# Minibinder variants against a turtle peptidase M1 protein

The target was the peptidase M1 leukotriene A4 hydrolase/aminopeptidase C-terminal domain-containing protein of *Chrysemys picta bellii*, possibly a single domain of it.

Target sequence: MTLSNACVALSQRWIKGKESDLCSFGSADLKDLSSHQLIEFLTLLLLEAPLPVSYVNRMQEVYNFNAVNNSEIRFRWLRLCIQAKWEEAIPWALKMATEQGLTYYRASIAF

Starting binder sequence: SEEEERRARIAEKHRKRIASSKEGLKSISPKQQKQLKDLKKLLDVKKNPDLSEEEFDFVQDILSFILQ

All structures and binding outcomes were predicted computationally, and none was measured.

## F58→Y/I62→F

In binder helix 3, F58 lay against target F75, L78, R79, A93 and L102, and I62 against target I82, A93 and L94. With F58→Y/I62→F, the binder was expected to bind far less tightly than the starting design, which remained the reference. No reliable pose emerged. Enlarging both side chains may have overcrowded this largely hydrophobic patch.

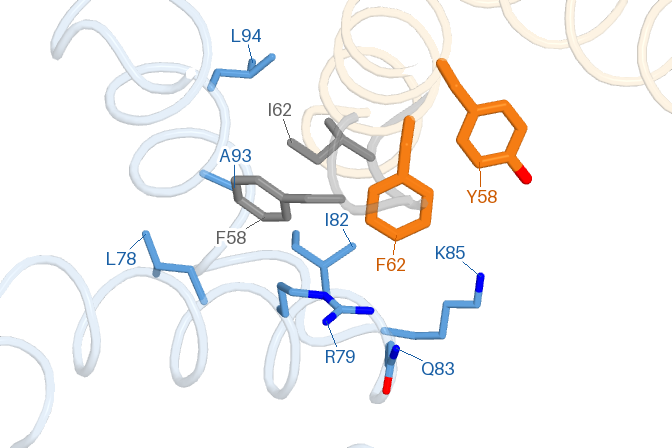
F58→Y/I62→F, overlaid on the reference pose near target L78, R79, I82 and A93, with old side chains gray, new ones orange and target residues blue. Dashes in these pictures mark polar contacts in a single prediction; the description keeps to bonds found in a majority of the models.

## A19→E/K46→L

Neither A19 in binder helix 1 nor K46 in helix 2 contacted the target consistently. The edits left a stronger predicted binder, which became the reference. The new residues also stayed off the target, but helix 2 changed contacts: D38 and L42 met target L94, and K41 met target T98. Binder Q32 and Q35 left L94, and K31 lost its salt bridge to target E99. Any benefit was probably indirect.

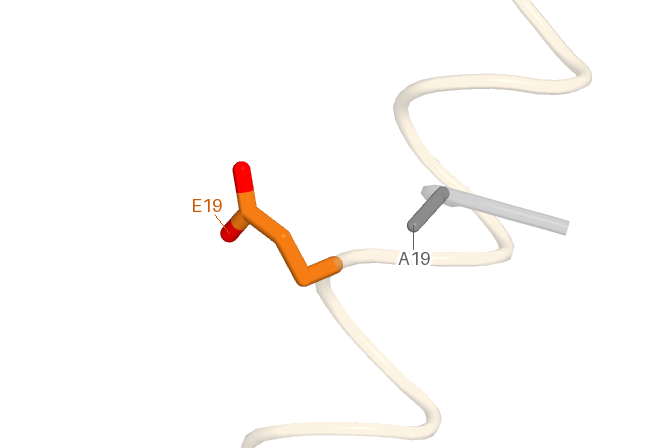
A19→E, with the old binder overlaid on the new pose and no target residue close enough to draw.

## L51→I/D61→R/I62→R

Binder loop residue L51 grazed target L102, D61 grazed target I82 and Q83, and I62 sat against target I82, A93 and L94. This variant was judged a heavy loss for predicted binding, and no dependable pose was found. Placing a long, charged arginine at the nonpolar site of I62 was a plausible cause.

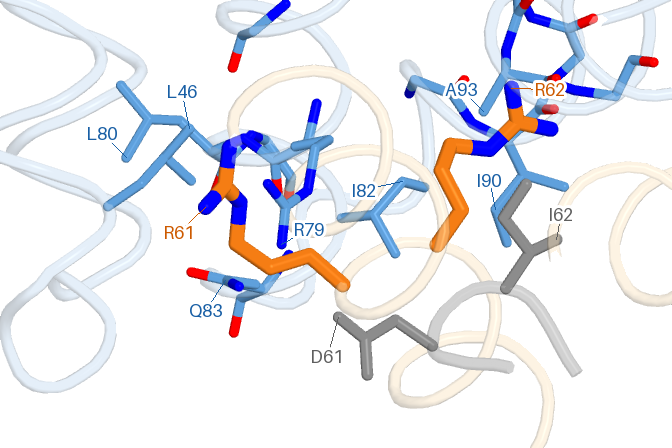
D61→R/I62→R, overlaid on the reference pose near target R79, I82, Q83, A93 and L94.

## K41→V/N48→R

Binder K41 rested on target T98, while loop residue N48 had no stable partner. Adding K41→V/N48→R made essentially no difference to predicted binding, and the reference was retained. V41 only brushed T98, and R48 approached the like charge of target R106. Salt bridges from binder D50 and E55 to R106 may have compensated.

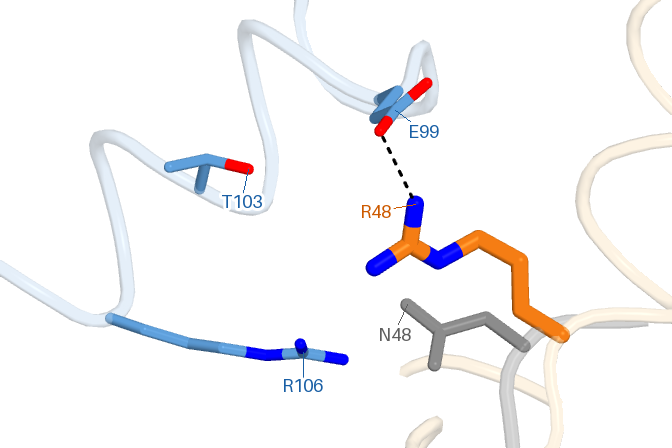
N48→R with target E99, T103 and R106.

## E54→I/E55→L/F65→Y

In binder helix 3, E54 touched target F75, E55 touched target L102, and F65 lay across target I82, K85, W86, E87 and I90. With these edits, binding was expected to be much weaker. I54 moved to target R76 and Y104, L55 moved to target F75 and G101, and Y65 lost W86 and E87. Binder D38 and L42 also left target L94. Removing acidic residues near target arginines may have contributed.

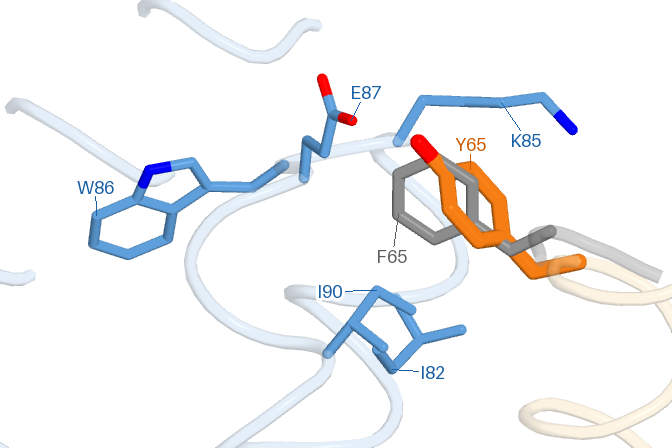
F65→Y with target I82, K85, W86, E87 and I90.

## Q35→Y/F65→L

Binder Q35, in helix 2, had no persistent contact in the reference, whereas F65 covered target I82, K85, W86, E87 and I90. The pair yielded a stronger predicted binder and was carried forward. Y35 settled on target I90 and L94, and L65 kept the old partners except W86. Binder K31 formed a salt bridge with target E87, while E54 reached target R79 and E55 target F75. The new ring probably helped by covering hydrophobic surface, although the edits were not tested separately.

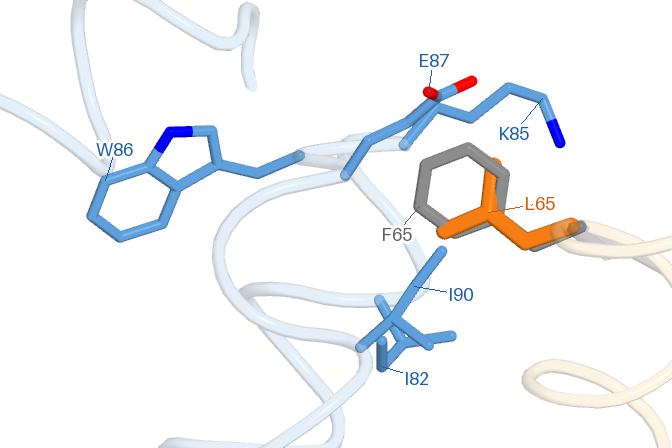
F65→L with target I82, K85, W86, E87 and I90.

## D38→W/F58→Y

Binder D38 leaned on target L94, and F58 occupied the site formed by target F75, L78, R79, A93, M96 and L102. The variant counted as a loss for predicted binding. W38 spanned target L94 and T98, while Y58 exchanged M96 for A97 and hydrogen-bonded to the A93 backbone. However, binder K41, E55 and I66 lost contacts, suggesting that the larger side chains disturbed the surrounding fit.

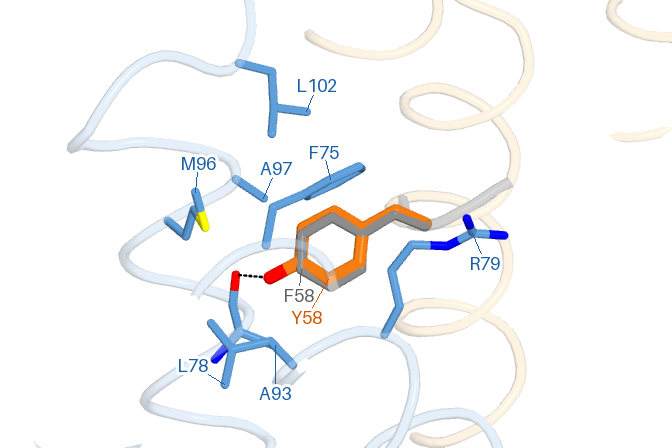
F58→Y with target F75, L78, R79, A93, M96, A97 and L102.

## H14→F/S20→A/L36→K

Binder H14 and S20, in helix 1, and L36, in helix 2, had no lasting target contacts. Adding these edits tightened predicted binding, and the variant became the reference. None of the replacements engaged the target. Binder K31 gained packing against target E87, while I62 and I66 left target L94. These small changes did not explain the gain, which may have arisen within the binder's own fold.

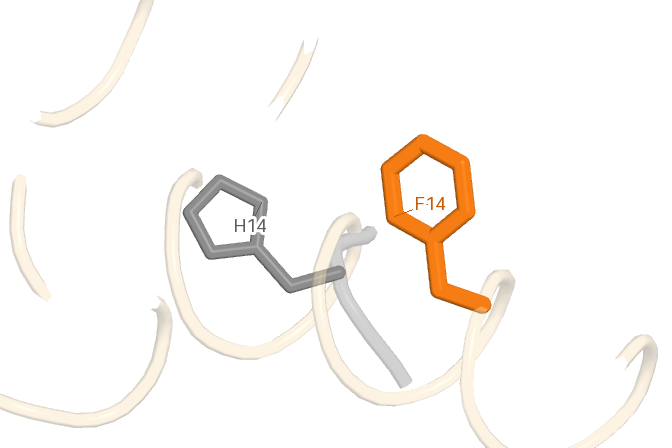
H14→F, with the old binder overlaid on the new pose and no target residue near enough to show.

## F58→V/I62→D

Binder F58 contacted target F75, L78, R79, A93 and L102, and I62 contacted target I82 and A93. With F58→V/I62→D, the binder was expected to bind far less tightly. The pose shifted, taking V58 to target Y105 and I109, while D62 formed a salt bridge with R79 and a hydrogen bond with Y105. These polar contacts apparently could not replace the original hydrophobic packing.

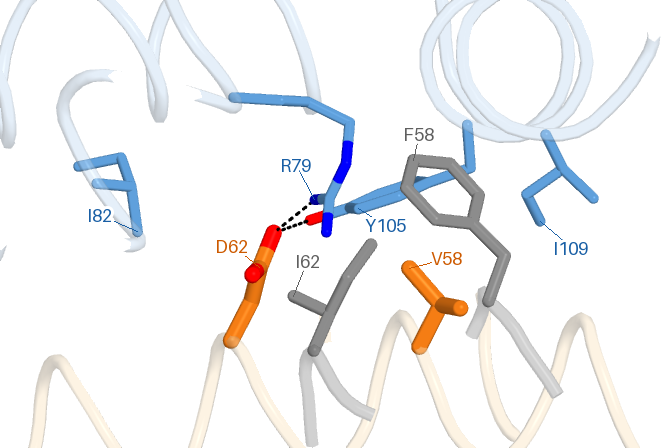
F58→V/I62→D, with the old binder overlaid on the new pose beside target R79, I82, Y105 and I109.

## V45→A/S52→W

Binder V45 lightly touched target A97, T98 and L102, while loop residue S52 had no regular partner. The edits produced a weaker predicted binder. W52 lay against target R106, but A45 fell out of contact and binder E54 left target R79. The added contact at the periphery seemed insufficient to offset those losses.

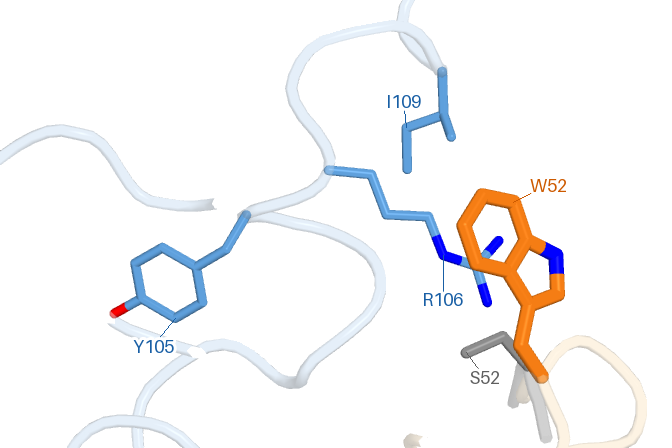
S52→W with target Y105, R106 and I109.

## V45→T/F58→R

Binder V45 skimmed target A97, T98 and L102, next to the site around target F75, L78 and A93 that held F58. This pair was rated a severe loss for predicted binding. In a shifted pose, T45 met target G101, and R58 retained only F75 while forming a salt bridge with target E72. Arginine was probably ill suited to a mostly nonpolar site bordered by target R79.

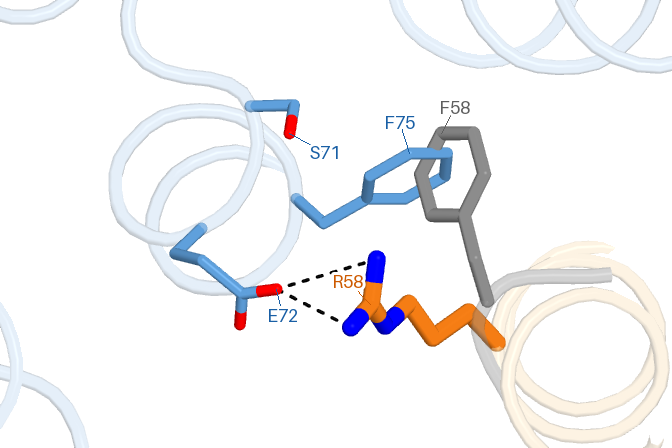
F58→R, with the old binder overlaid on the new pose beside target S71, E72 and F75.

## E3→R/D57→E

Binder E3, in helix 1, made no stable contact, and D57, in helix 3, only just reached target R79. Adding E3→R/D57→E left predicted binding about the same, so the edits were not kept. R3 remained unengaged, while the longer E57 formed a salt bridge with R79. Such ion pairs often gain little when they compete with water.

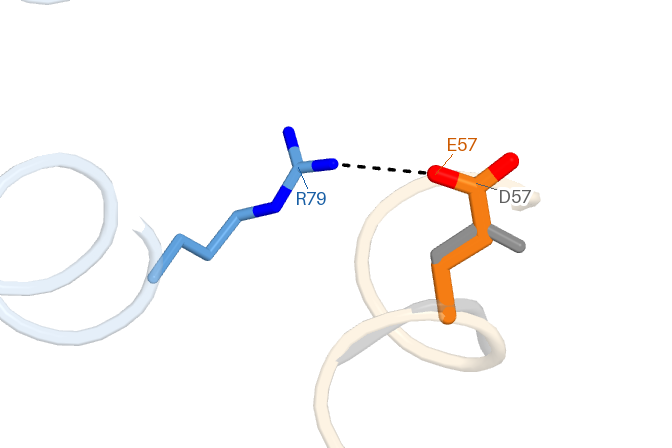
D57→E with target R79.

## S52→F/F58→T

Binder S52 had no consistent partner, whereas F58 nestled among target F75, L78, R79, A93 and L102. With S52→F/F58→T, much weaker binding was expected. F52 did not engage the target, and T58 kept only F75. The short, polar threonine most likely left the site underfilled.

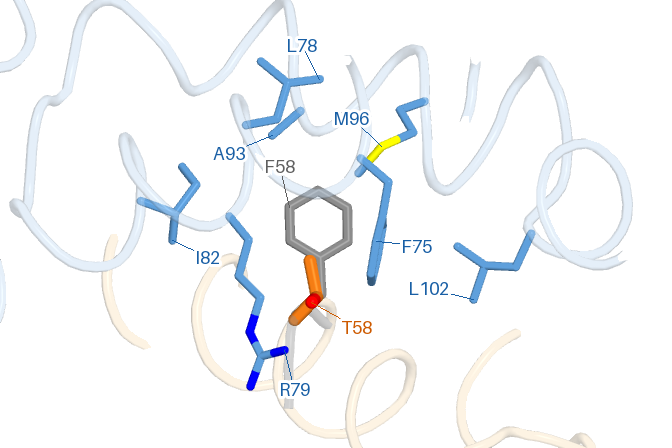
F58→T with target F75, L78, R79, I82, A93, M96 and L102.

## D38→N/E54→Y

Binder D38 touched target L94, and E54 rested on target F75 and R79. The edits gave a weaker predicted binder. N38 kept L94, but Y54 held only F75, and binder F58 lost target L102. Although binder D57 gained a salt bridge to R79, the tyrosine may have unsettled packing around F58.

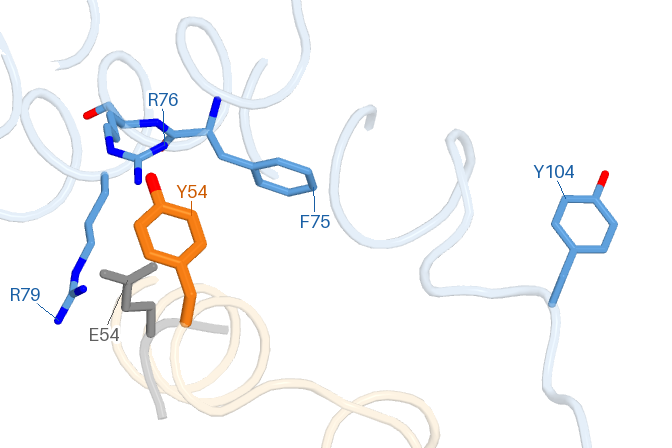
E54→Y with target F75, R76, R79 and Y104.

## D38→Y/F58→Y/L65→Y

Binder D38 contacted target L94, F58 filled its site between target F75 and A93, and L65 lay on target I82, K85 and I90. The variant was judged a loss for predicted binding. Y38 kept L94, Y58 again hydrogen-bonded to the A93 backbone, and Y65 hydrogen-bonded to the backbone of target K85 and E87. Yet Y65 left I82, and binder K31 lost its salt bridge to E87. The new hydrogen bonds may not have repaid the cost of accommodating bulkier, more polar groups.

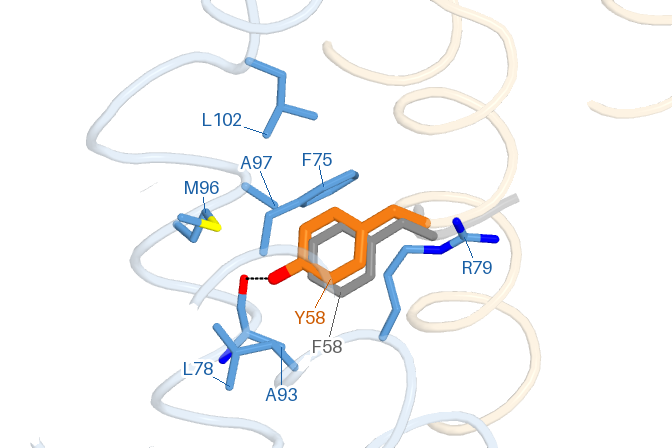
F58→Y with target F75, L78, R79, A93, M96, A97 and L102.

## Y35→M/Q68→L

Binder Y35 covered target I90 and L94, and the terminal Q68 hydrogen-bonded to target K85. Adding Y35→M/Q68→L weakened predicted binding greatly. Neither replacement held a contact, and binder K31 separated from target E87. The flexible methionine seemed unable to replace the ring, and the leucine side chain could not form a hydrogen bond.

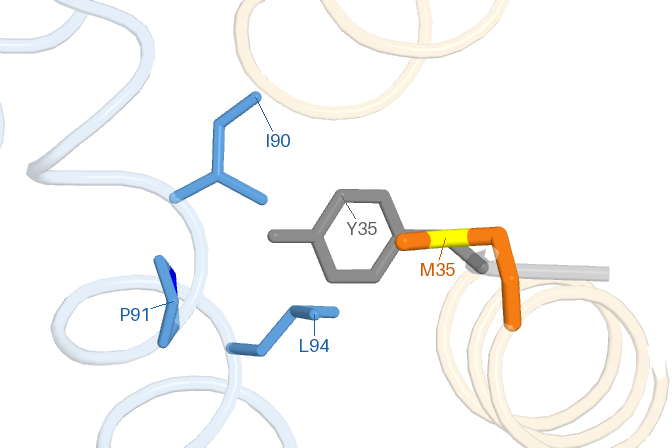
Y35→M with target I90, P91 and L94.

## Y35→F/E55→F/L65→P

Binder Y35 lay on target I90 and L94, E55 on target L102, and L65 on target I82, K85 and I90. With these edits, the binder was expected to bind far less tightly. F55 reached target F75, A97, Q100 and G101, but F35 kept only L94 and P65 made no stable contact. Binder K31 also lost target E87, and F58 lost L102. Proline may have distorted the end of helix 3, although its effect was not isolated.

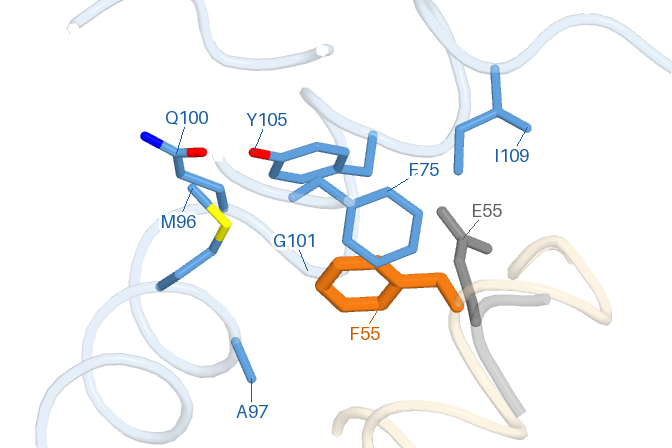
E55→F with target F75, A97, Q100, G101 and nearby residues.

## Y35→M/D50→W

Binder Y35 sat against target I90 and L94, while loop residue D50 had no persistent partner. The pair left a weaker predicted binder. Neither new residue engaged the target, and binder K31 again lost target E87. That loss accompanied every replacement of Y35, suggesting that the tyrosine helped position this part of helix 2.

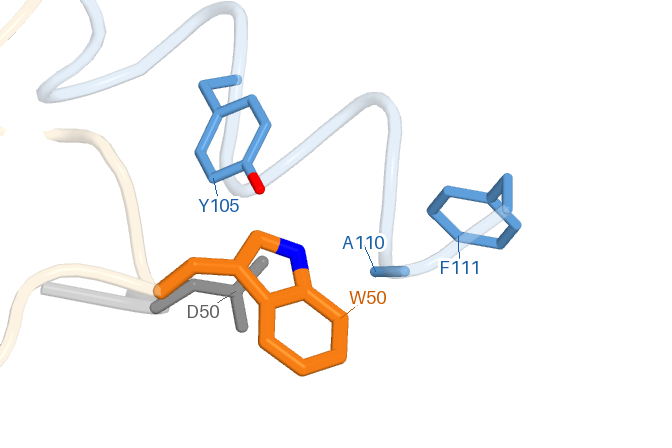
D50→W with target Y105, A110 and F111.

## F58→R/I66→T

Binder F58 contacted target F75, L78, R79, A93 and L102, and I66 touched target I90. The variant was rated a major loss for predicted binding. The pose shifted, with R58 again touching F75 and pairing with target E72, while T66 only skimmed target I82, I90 and L94. Seeing this rearrangement with both arginine variants pointed to position 58 as its likely source.

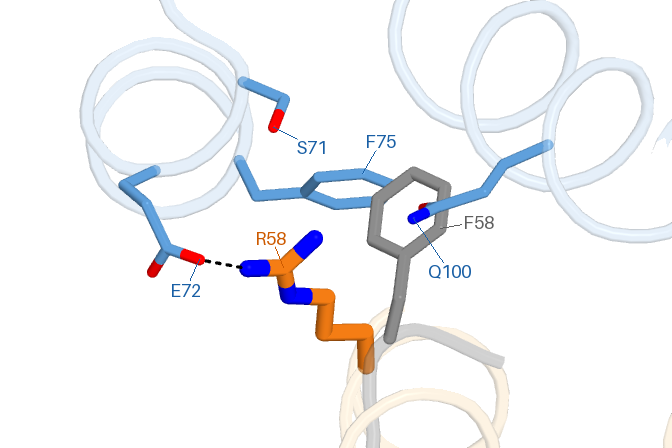
F58→R, with the old binder overlaid on the new pose beside target S71, E72, F75 and Q100.

## The resulting design and the target's preferences

The best design carried H14→F/A19→E/S20→A/Q35→Y/L36→K/K46→L/F65→L. It was predicted to bind far more tightly than the starting binder, with a confidently modelled interface.

Final binder sequence: SEEEERRARIAEKFRKRIEASKEGLKSISPKQQKYKKDLKKLLDVLKNPDLSEEEFDFVQDILSLILQ

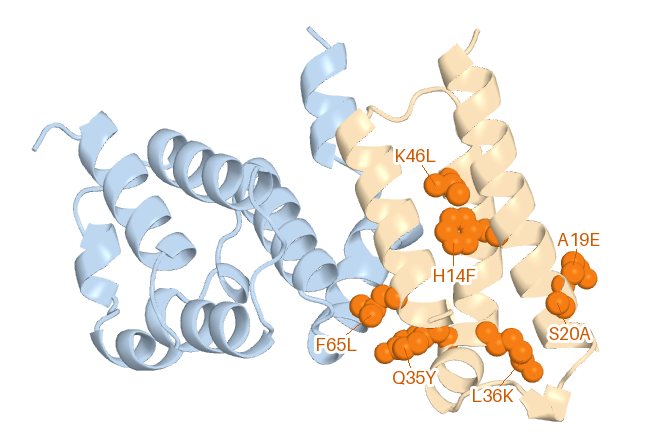
The final complex, with the target pale blue, the binder pale orange and side chains that differ from the start as orange spheres.

The predictions favored hydrophobic packing from binder helices 2 and 3. In helix 3, they favored phenylalanine at 58 against target F75, L78, R79, A93 and L102, and isoleucine at 62 against target I82 and A93. Every variant that replaced either residue fared worse, although each carried more than one edit. Leucine at 65 and isoleucine at 66 extended this nonpolar face to target I90.

In helix 2, the predictions favored tyrosine at 35 over target I90 and L94, supported by D38, K41 and L42 along target L94 and T98. Polar residues completed the interface: binder K31 paired with target E87, Q68 hydrogen-bonded to target K85, E54 lay on target F75 and R79, and E55 lay on target L102. Edits away from the interface also improved predicted binding, for reasons the contacts left unclear.

The predictions disfavored variants with charge at 58 or 62, a small residue or tyrosine at 58, a large ring at 38 or 62, tyrosine or proline at 65, or the loss of Y35. Extra salt bridges and aromatic loop residues brought no evident gain, and new hydrogen bonds did not make up for disturbed hydrophobic packing.